# Designing a helical minibinder against DsrE

The surface that the binder covered on the bacterial sulfur reduction protein DsrE was mostly helical, a patch of nonpolar side chains interspersed with charged ones. The binder was a 71-residue miniprotein that laid two helices against it.

Target sequence: MEDEKILIVQLSDPENEPEKCIASLILARTLAIMENDIRIFSMAKSPLLYTKNISENSLIDKRFKDLIAENVIDLLKNSPSVYICSKSKELLGLDESMFIRPFQIAGMSTLHSLKQTADQTYFF

Starting binder sequence: SDEEKERRRRMIRRKRSELRPVANDARRLLDLIRDEAEGGDPDAQEMYALVSGMLASVQAPIAALEAELAQ

The predicted pose of the binder on its target:
């Protein structure tokens, strides 16, 4: 019997809404530990969460910065499916070498497919 | 079988060890946003309630796993 397929759509900007970003990571970690199939679609400015230099980003409130970096590292230990929106990446001026692995670059057609197959969808 | 029981116990211990840090991180986040929520910011109040619910939802399975290990 397959556990739930859960889609988490990350829309929040860690520079301005770090608490929402962290909440999405906590939810993802919890559900992955409970053996659900977690798929994350990161768009808008949320792909910044997965950059190798996130802990050095001076625009993120330092009270939240370590918690962000710690949560991303712990989440990725569970090998979740992380999709980074290609258009969002382009608008941020980021390239693939800047991201912590694993991830996939994906577009809106992937988001549509992920939503259609998800048992639960969360937006942050 | 004895092998199945030990495999299950190892899985339970692993899940517990992974969930406890999550509960701690949820508590740390609550601490960080408490002042804004108590100050009346409706977005902070909503987030505080959400993270409080997540903390409770993590603590319940930790307790259940501990109870199973005690058997």
């Amino acid at each position: 019997m397959e556990d739930e397929k859960i889609l988490i759509v990350q829309l929040s900007d860690p520079e301005n809404e770090p608490e929402k970003c962290i909440a999405s990571l906590i939810l993802a970690r919890t559900l992955a530990i409970m053996e659900n199939d977690i798929r994350i679609f990161s768009m808008a400015k949320s792909p910044l969460l997965y950059t190798k230099n996130i802990s050095e980003n001076s625009l993120i409130d330092k009270r939240f910065k370590d918690l962000i970096a710690e949560n991303v590292i712990d989440l990725l230990k569970n090998s979740p499916s992380v999709y980074i929106c290609s258009k969002s990446k382009e608008l941020l001026g980021l390239d693939e070498s800047m991201f912590i692995r694993p991830f996939q670059i994906a577009g809106m057609s992937t988001l549509h497919s992920l939503k259609q197959t998800a048992d639960q969808t969360y937006f942050f | 079988s004895d092998e199945e029981k030990e495999r299950r116990r190892r899985m339970i211990r692993r899940k517990r060890s992974e969930l406890r840090p999550v509960a701690n991180d949820a508590r740390r986040l609550l601490d960080l946003i408490r002042d804004e929520a108590e100050g009346g910011d409706p977005d902070a109040q909503e987030m505080y309630a959400l993270v409080s619910g997540m903390l409770a939802s993590v603590q319940a399975p930790i307790a259940a796993l501990e109870a199973e290990l005690a058997q």

Binder helix 1 ran from K15, beside target E35, through D25 and R28, paired with target R29 and E70, to L29, L32 and I33 around target F64. Helix 2 contributed M47, M54, V58 and P61.

All structures and outcomes here were model-based predictions, and none was tested experimentally. Each mutant was made from and compared with the template, the best design up to that point. Residues belong to the binder unless marked as the target's.

## E18D, V22M and R28K

In the predictions, these changes seemed to hurt badly. K28 still lay against target L67 but lost the salt bridge to target E70, perhaps because lysine lacks arginine's reach and broad charged tip. D18 and M22 kept their predecessors' partners, and no substitution could be blamed alone. The starting design remained the template.

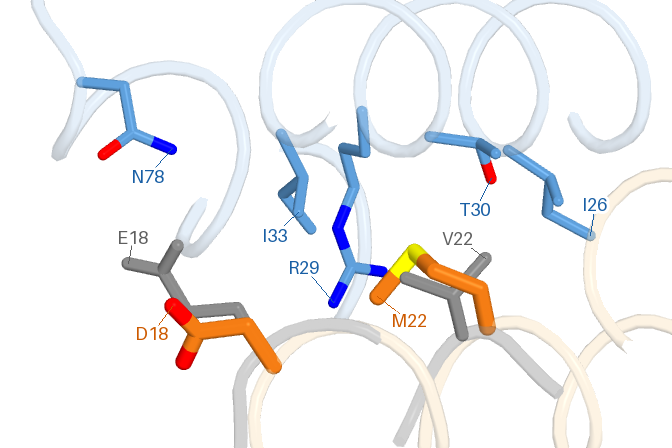
V22M and E18D near target I26, R29, T30 and I33, with old side chains gray, new ones orange and target residues blue. The close-ups each come from a single predicted structure, whose polar contacts are dashed; the text follows the consensus of the predictions, so the two can differ.

## L29M, L32I and I33L

This mutant was predicted to keep roughly the template's affinity and was not carried forward. M29 exchanged target F64 for target L67, I32 kept the same neighbours, and L33 added target E19. E36 gained a salt bridge to target R63, while V58 left target T30. This part of helix 1 apparently tolerated similarly sized nonpolar side chains.

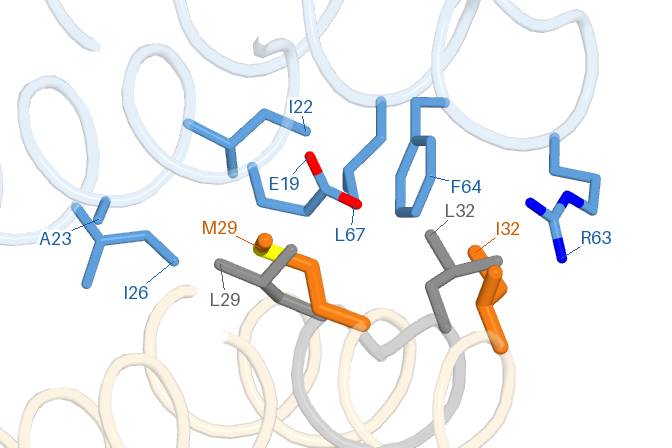
L29M and L32I among target E19, I22, R63, F64 and L67.

## L19A, R28E and V58F

With these substitutions, the target was expected to be held more weakly, and the template stood. The small A19 scarcely reached target I33, and the charge-reversed E28 bridged to target R63 instead of target E70. On helix 2, F58 added target I33 to the existing contact with target T30, evidently without rescuing the combination.

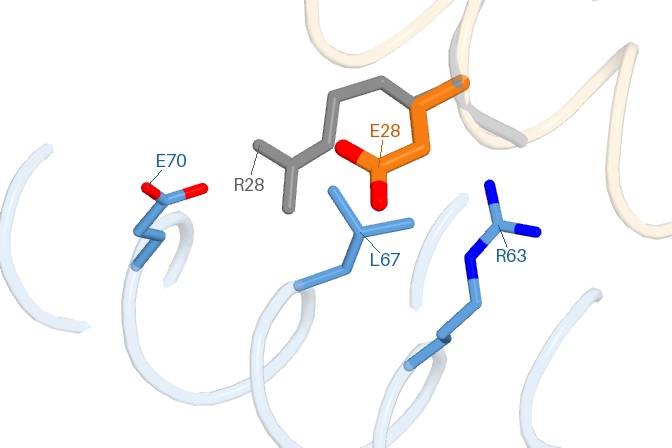
R28E beside target R63, L67 and E70.

## K15H, L29R and P61I

These changes seemed, in the model, to do severe harm and were dropped. The binder could not be placed reliably, so its new contacts were unknown. Plausibly, R29 forced a charge into leucine's nonpolar seat against target I22 and F64, while a mostly neutral H15 would replace lysine poorly opposite target E35.

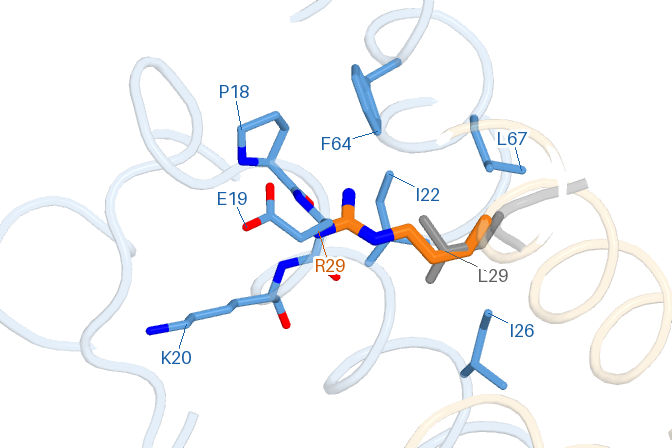
L29R laid onto the template's pose, near target E19, I22, I26 and F64.

## E18I, L32E and M47D

This mutant was predicted to lose much of its affinity and was set aside. No dependable binding arrangement emerged. L32 had covered target R63 and F64, and M47 had rested on target E19 and K20. Carboxylates there would be costly to shield from water, and D47 might also have repelled target E19.

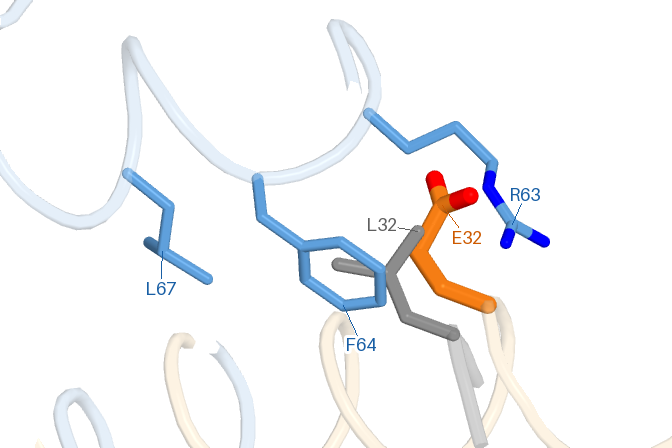
L32E with target R63, F64 and L67.

## L32F and V58R

Had this pair been adopted, the predicted hold on the target would have been far weaker. The binder's position became uncertain, leaving only conjecture: a rigid ring at 32 may have crowded target R63 and F64, or a long, charged arginine may not have fitted where V58 met target T30.

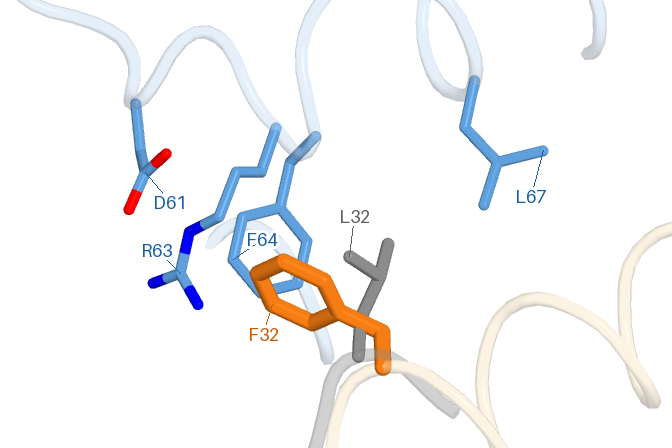
L32F superimposed on the template's pose, beside target D61, R63, F64 and L67.

## K15R and E18A

These changes seemed to do essentially nothing to predicted binding and were not retained. R15 preserved the salt bridge to target E35 and reached target M34, which P61 let go. A18 still touched target I33, suggesting that glutamate's charge and length were dispensable at this end of helix 1.

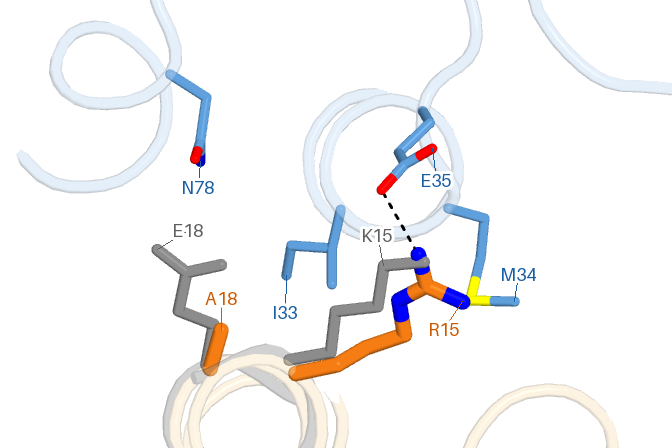
K15R and E18A near target I33, M34, E35 and N78.

## E18Y and R28M

This mutant was computed to lose affinity sharply, leaving the template in place. Y18 gained a hydrogen bond to target N78, but the neutral M28 could not pair with target E70, although it stayed against target L67. The salt bridge from K15 to target E35 also disappeared, as did helix 2 contacts with target E19 and M34. These losses probably outweighed the new bond.

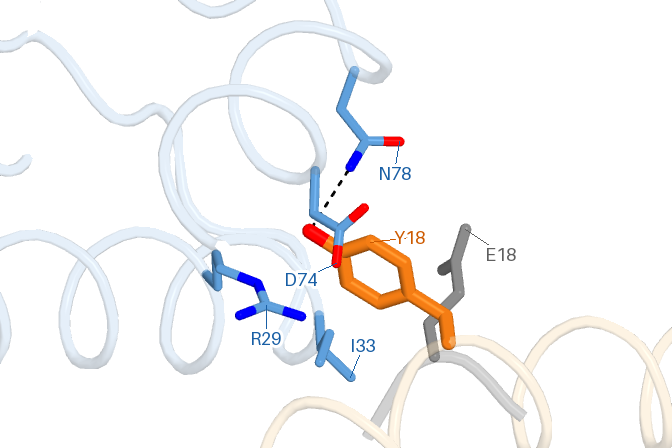
E18Y among target R29, I33, D74 and N78.

## L19F and V22E

With this pair, the target was predicted to be held far more weakly, and neither substitution was kept. The contacts did not explain the result. F19 added target M34 as P61 lost it, and E22 formed a salt bridge with target R29 and a hydrogen bond to target T30. Partly burying that carboxylate may have cost more than its bonds returned.

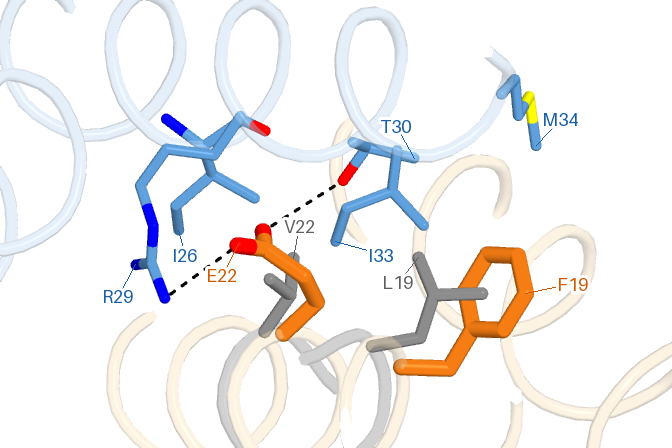
V22E and L19F against target I26, R29, T30, I33 and M34.

## V22T and A26L

In the model, these changes seemed to make little difference, and the template stayed. T22, nearly the same shape as valine, remained against target R29. L26 made fuller contact with target I26, which alanine had only grazed, but the pair brought no net benefit.

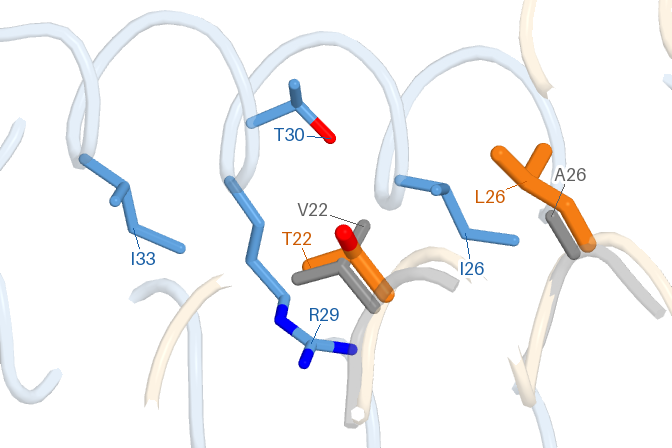
V22T and A26L facing target I26, R29, T30 and I33.

## D25L and I33L

This mutant was expected to lose affinity and was discarded. D25 had made a salt bridge with target R29 and a hydrogen bond to target N71, whereas leucine merely brushed its neighbours. L33 shifted from target F64 to target E19. Since I33L had been tolerated in an earlier combination, losing the aspartate was the likelier cause.

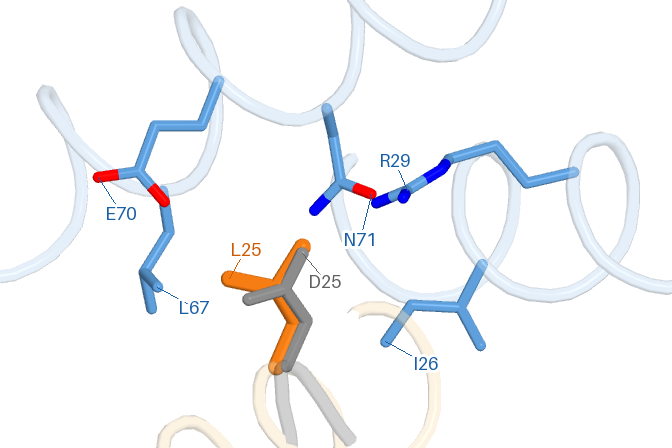
D25L surrounded by target I26, R29, L67, E70 and N71.

## V22W, D25F and R28N

Had these substitutions been kept, the modelled grip on the target would have been much weaker. The binder adopted a different pose, with W22 and F25 against target A44 and L91, among others, and N28 lacking a stable partner. Adding bulky rings while removing the salt bridges to target R29 and E70 probably spoiled the fit to the original site.

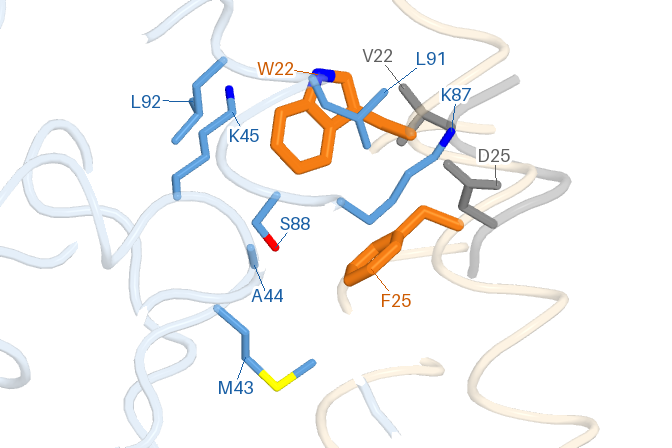
D25F and V22W near target A44, K45, K87, L91 and L92, with the old binder laid onto the new pose.

## E18D, A26Y and M47L

These changes seemed to help predicted binding, and the mutant became the new template. Y26 rested against target I26 and hydrogen-bonded to target T30, its ring and hydroxyl suiting these adjacent nonpolar and polar residues. D18 kept target I33, and L47 kept target E19 and K20.

Nearby, D25 and L29 gained target I26 and V22 gained target T30, while L29 lost target F64, M54 lost target A23 and P61 loosened from target M34. Tyrosine offered the most visible explanation, but its contribution was not isolated.

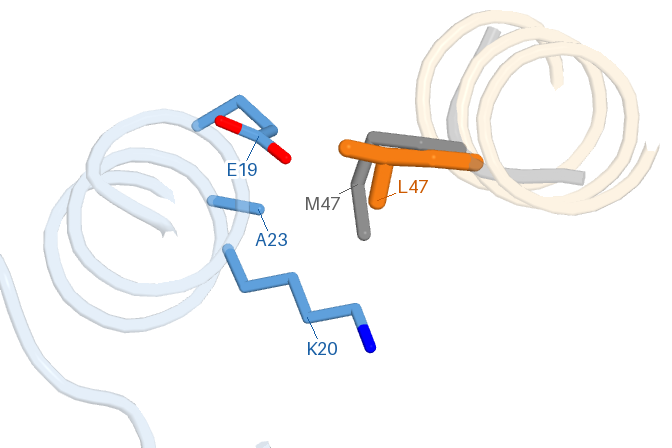
M47L beside target E19, K20 and A23.

## D25L, R28W and L32W

This mutant was predicted to fall far below the new template in affinity and was rejected. The model settled on no reliable complex. The substitutions removed the charges that had paired with target R29 and E70, and tryptophans one helical turn apart may have been too bulky beside target F64 and L67.

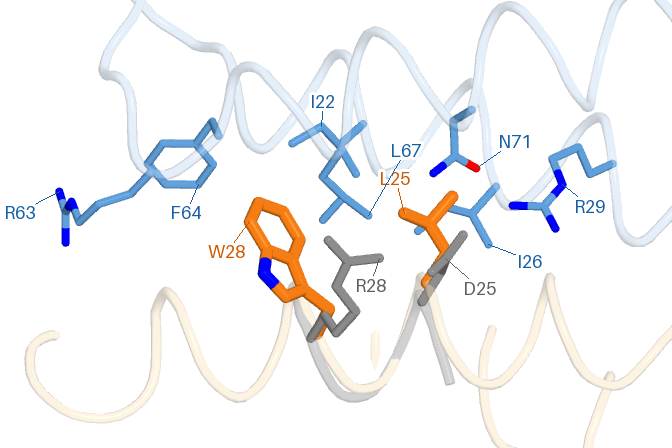
D25L and R28W laid onto the template's pose, near target I26, R29, F64, L67 and N71.

## E36D and Q59E

With these substitutions, the target was expected to be held about equally tightly, so the template was unchanged. Neither position 36 on helix 1 nor position 59 on helix 2 had a lasting target contact before or after, which probably explained the indifference.

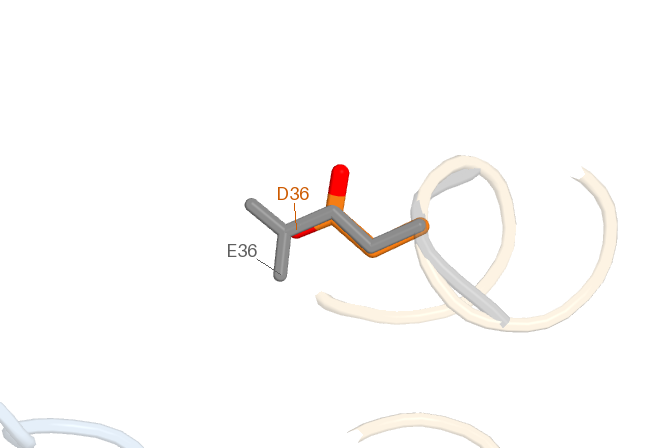
E36D, with no target residue close enough to be drawn.

## D25N, L29M and L47R

These changes seemed to damage predicted binding greatly and were not kept. No trustworthy pose was obtained. Asparagine resembles aspartate but lacks the charge to pair with target R29, and R47 would have brought a positive charge near target K20, albeit also near target E19. L29M had been tolerated before, though on the earlier template.

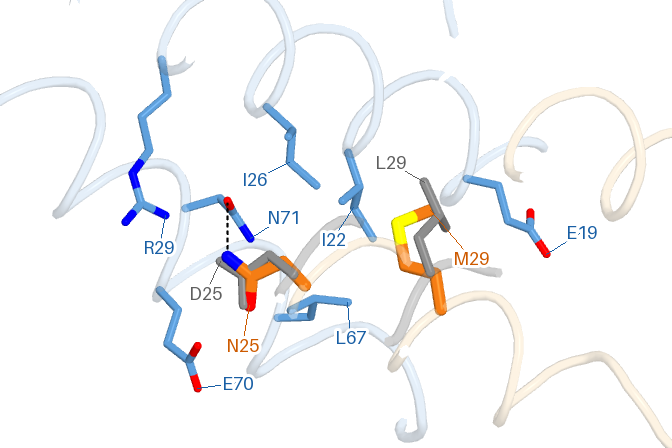
L29M and D25N with target E19, I22, I26, R29 and N71.

## L29A, L32A and L47H

This mutant was computed to suffer a large loss of affinity and went no further. L29 had nestled among target E19, I22, A23 and I26, whereas A29 only skimmed the surface. A32 still touched target F64, but Y26 lost its hydrogen bond to target T30. New hydrogen bonds, including one from H47 to target E19, apparently could not replace the leucines' nonpolar bulk.

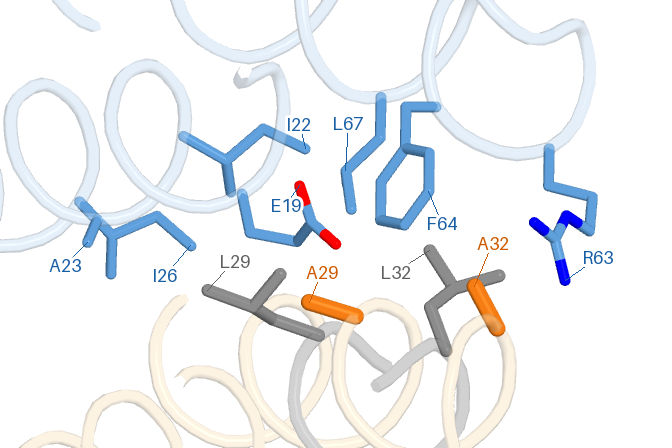
L29A and L32A opposite target I22, A23, I26, R63 and F64.

## D25F and R28P

Had this pair been adopted, the target would have been held far more weakly, according to the prediction. The binder found no convincing placement. Neither new side chain could form the salt bridges to target R29 and E70, and proline, lacking a backbone amide hydrogen, may also have distorted helix 1.

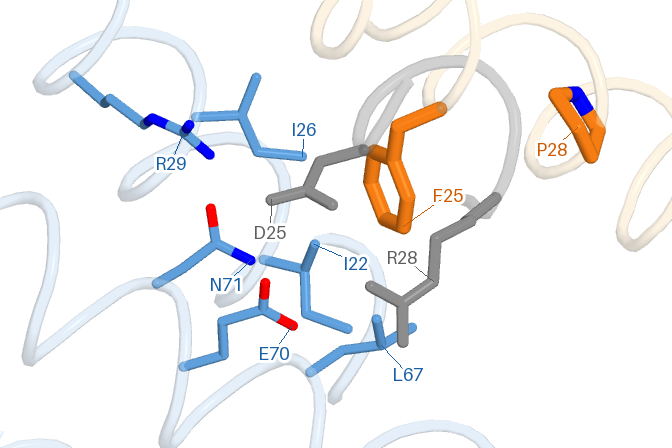
D25F and R28P overlaid on the template's pose, near target R29, L67, E70 and N71.

## M54F and P61F

In the predictions, these helix 2 changes seemed to help, and both were carried forward. F54 kept methionine's partners, target L27 and F124, now offering them a rigid aromatic face. F61 lay against target M34, which proline had hardly reached, while V58 lost target T30. Better nonpolar contact or a more regular helix without proline could have contributed, but the substitutions were not tested separately.

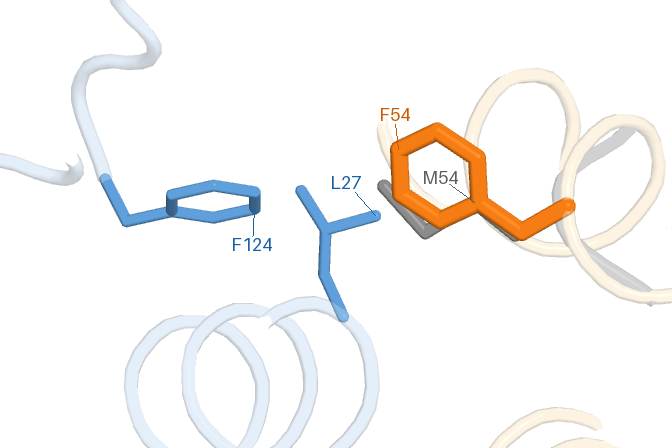
M54F against target L27 and F124.

## The final design: E18D, A26Y, M47L, M54F and P61F

That last mutant was the best design overall. It was predicted to be far better than the starting binder, and its interface was modelled with confidence.

Final binder sequence: SDEEKERRRRMIRRKRSDLRPVANDYRRLLDLIRDEAEGGDPDAQELYALVSGFLASVQAFIAALEAELAQ

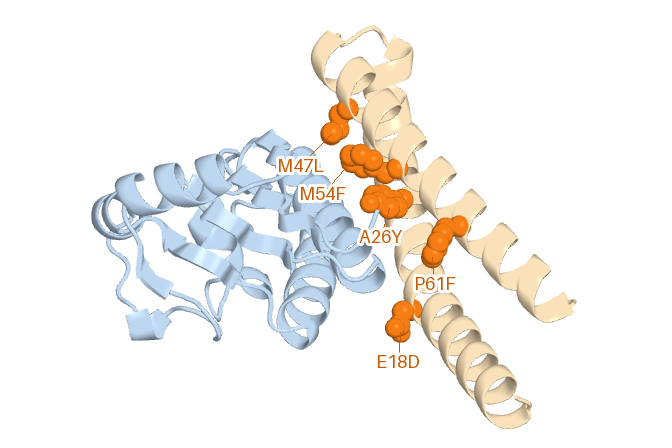
The whole final complex, with the target pale blue, the binder pale orange and the side chains that differ from the start as orange spheres.

## What DsrE wanted from a binder

The predictions favored complementary charges in the middle of the helix 1 interface: D25 facing target R29 and N71, and R28 facing target E70. Every mutant that altered either fared worse, even with asparagine at 25 or lysine at 28, although each carried other substitutions too. At position 15, either lysine or arginine paired with target E35.

Around those charges, the predictions favored medium-sized nonpolar side chains at 29, 32 and 33, covering target I22, I26 and F64, with leucine at 19 and a compact valine or threonine at 22. Position 18 accepted alanine or aspartate. The gains came in combinations, one including tyrosine at 26 against target I26 and T30 and leucine at 47, the other placing phenylalanines at 54 and 61 against target L27, F124 and M34.

The predictions disfavored combinations that put charges at 22, 29, 32, 47 or 58, large rings at 18, 22, 25, 28 or 32, proline at 28, or alanines in place of the contacting leucines. Added hydrogen bonds and salt bridges did not guarantee improvement. The favored designs kept the D25 and R28 pairings and added aromatic side chains at 26, 54 and 61, where the target offered nonpolar surface.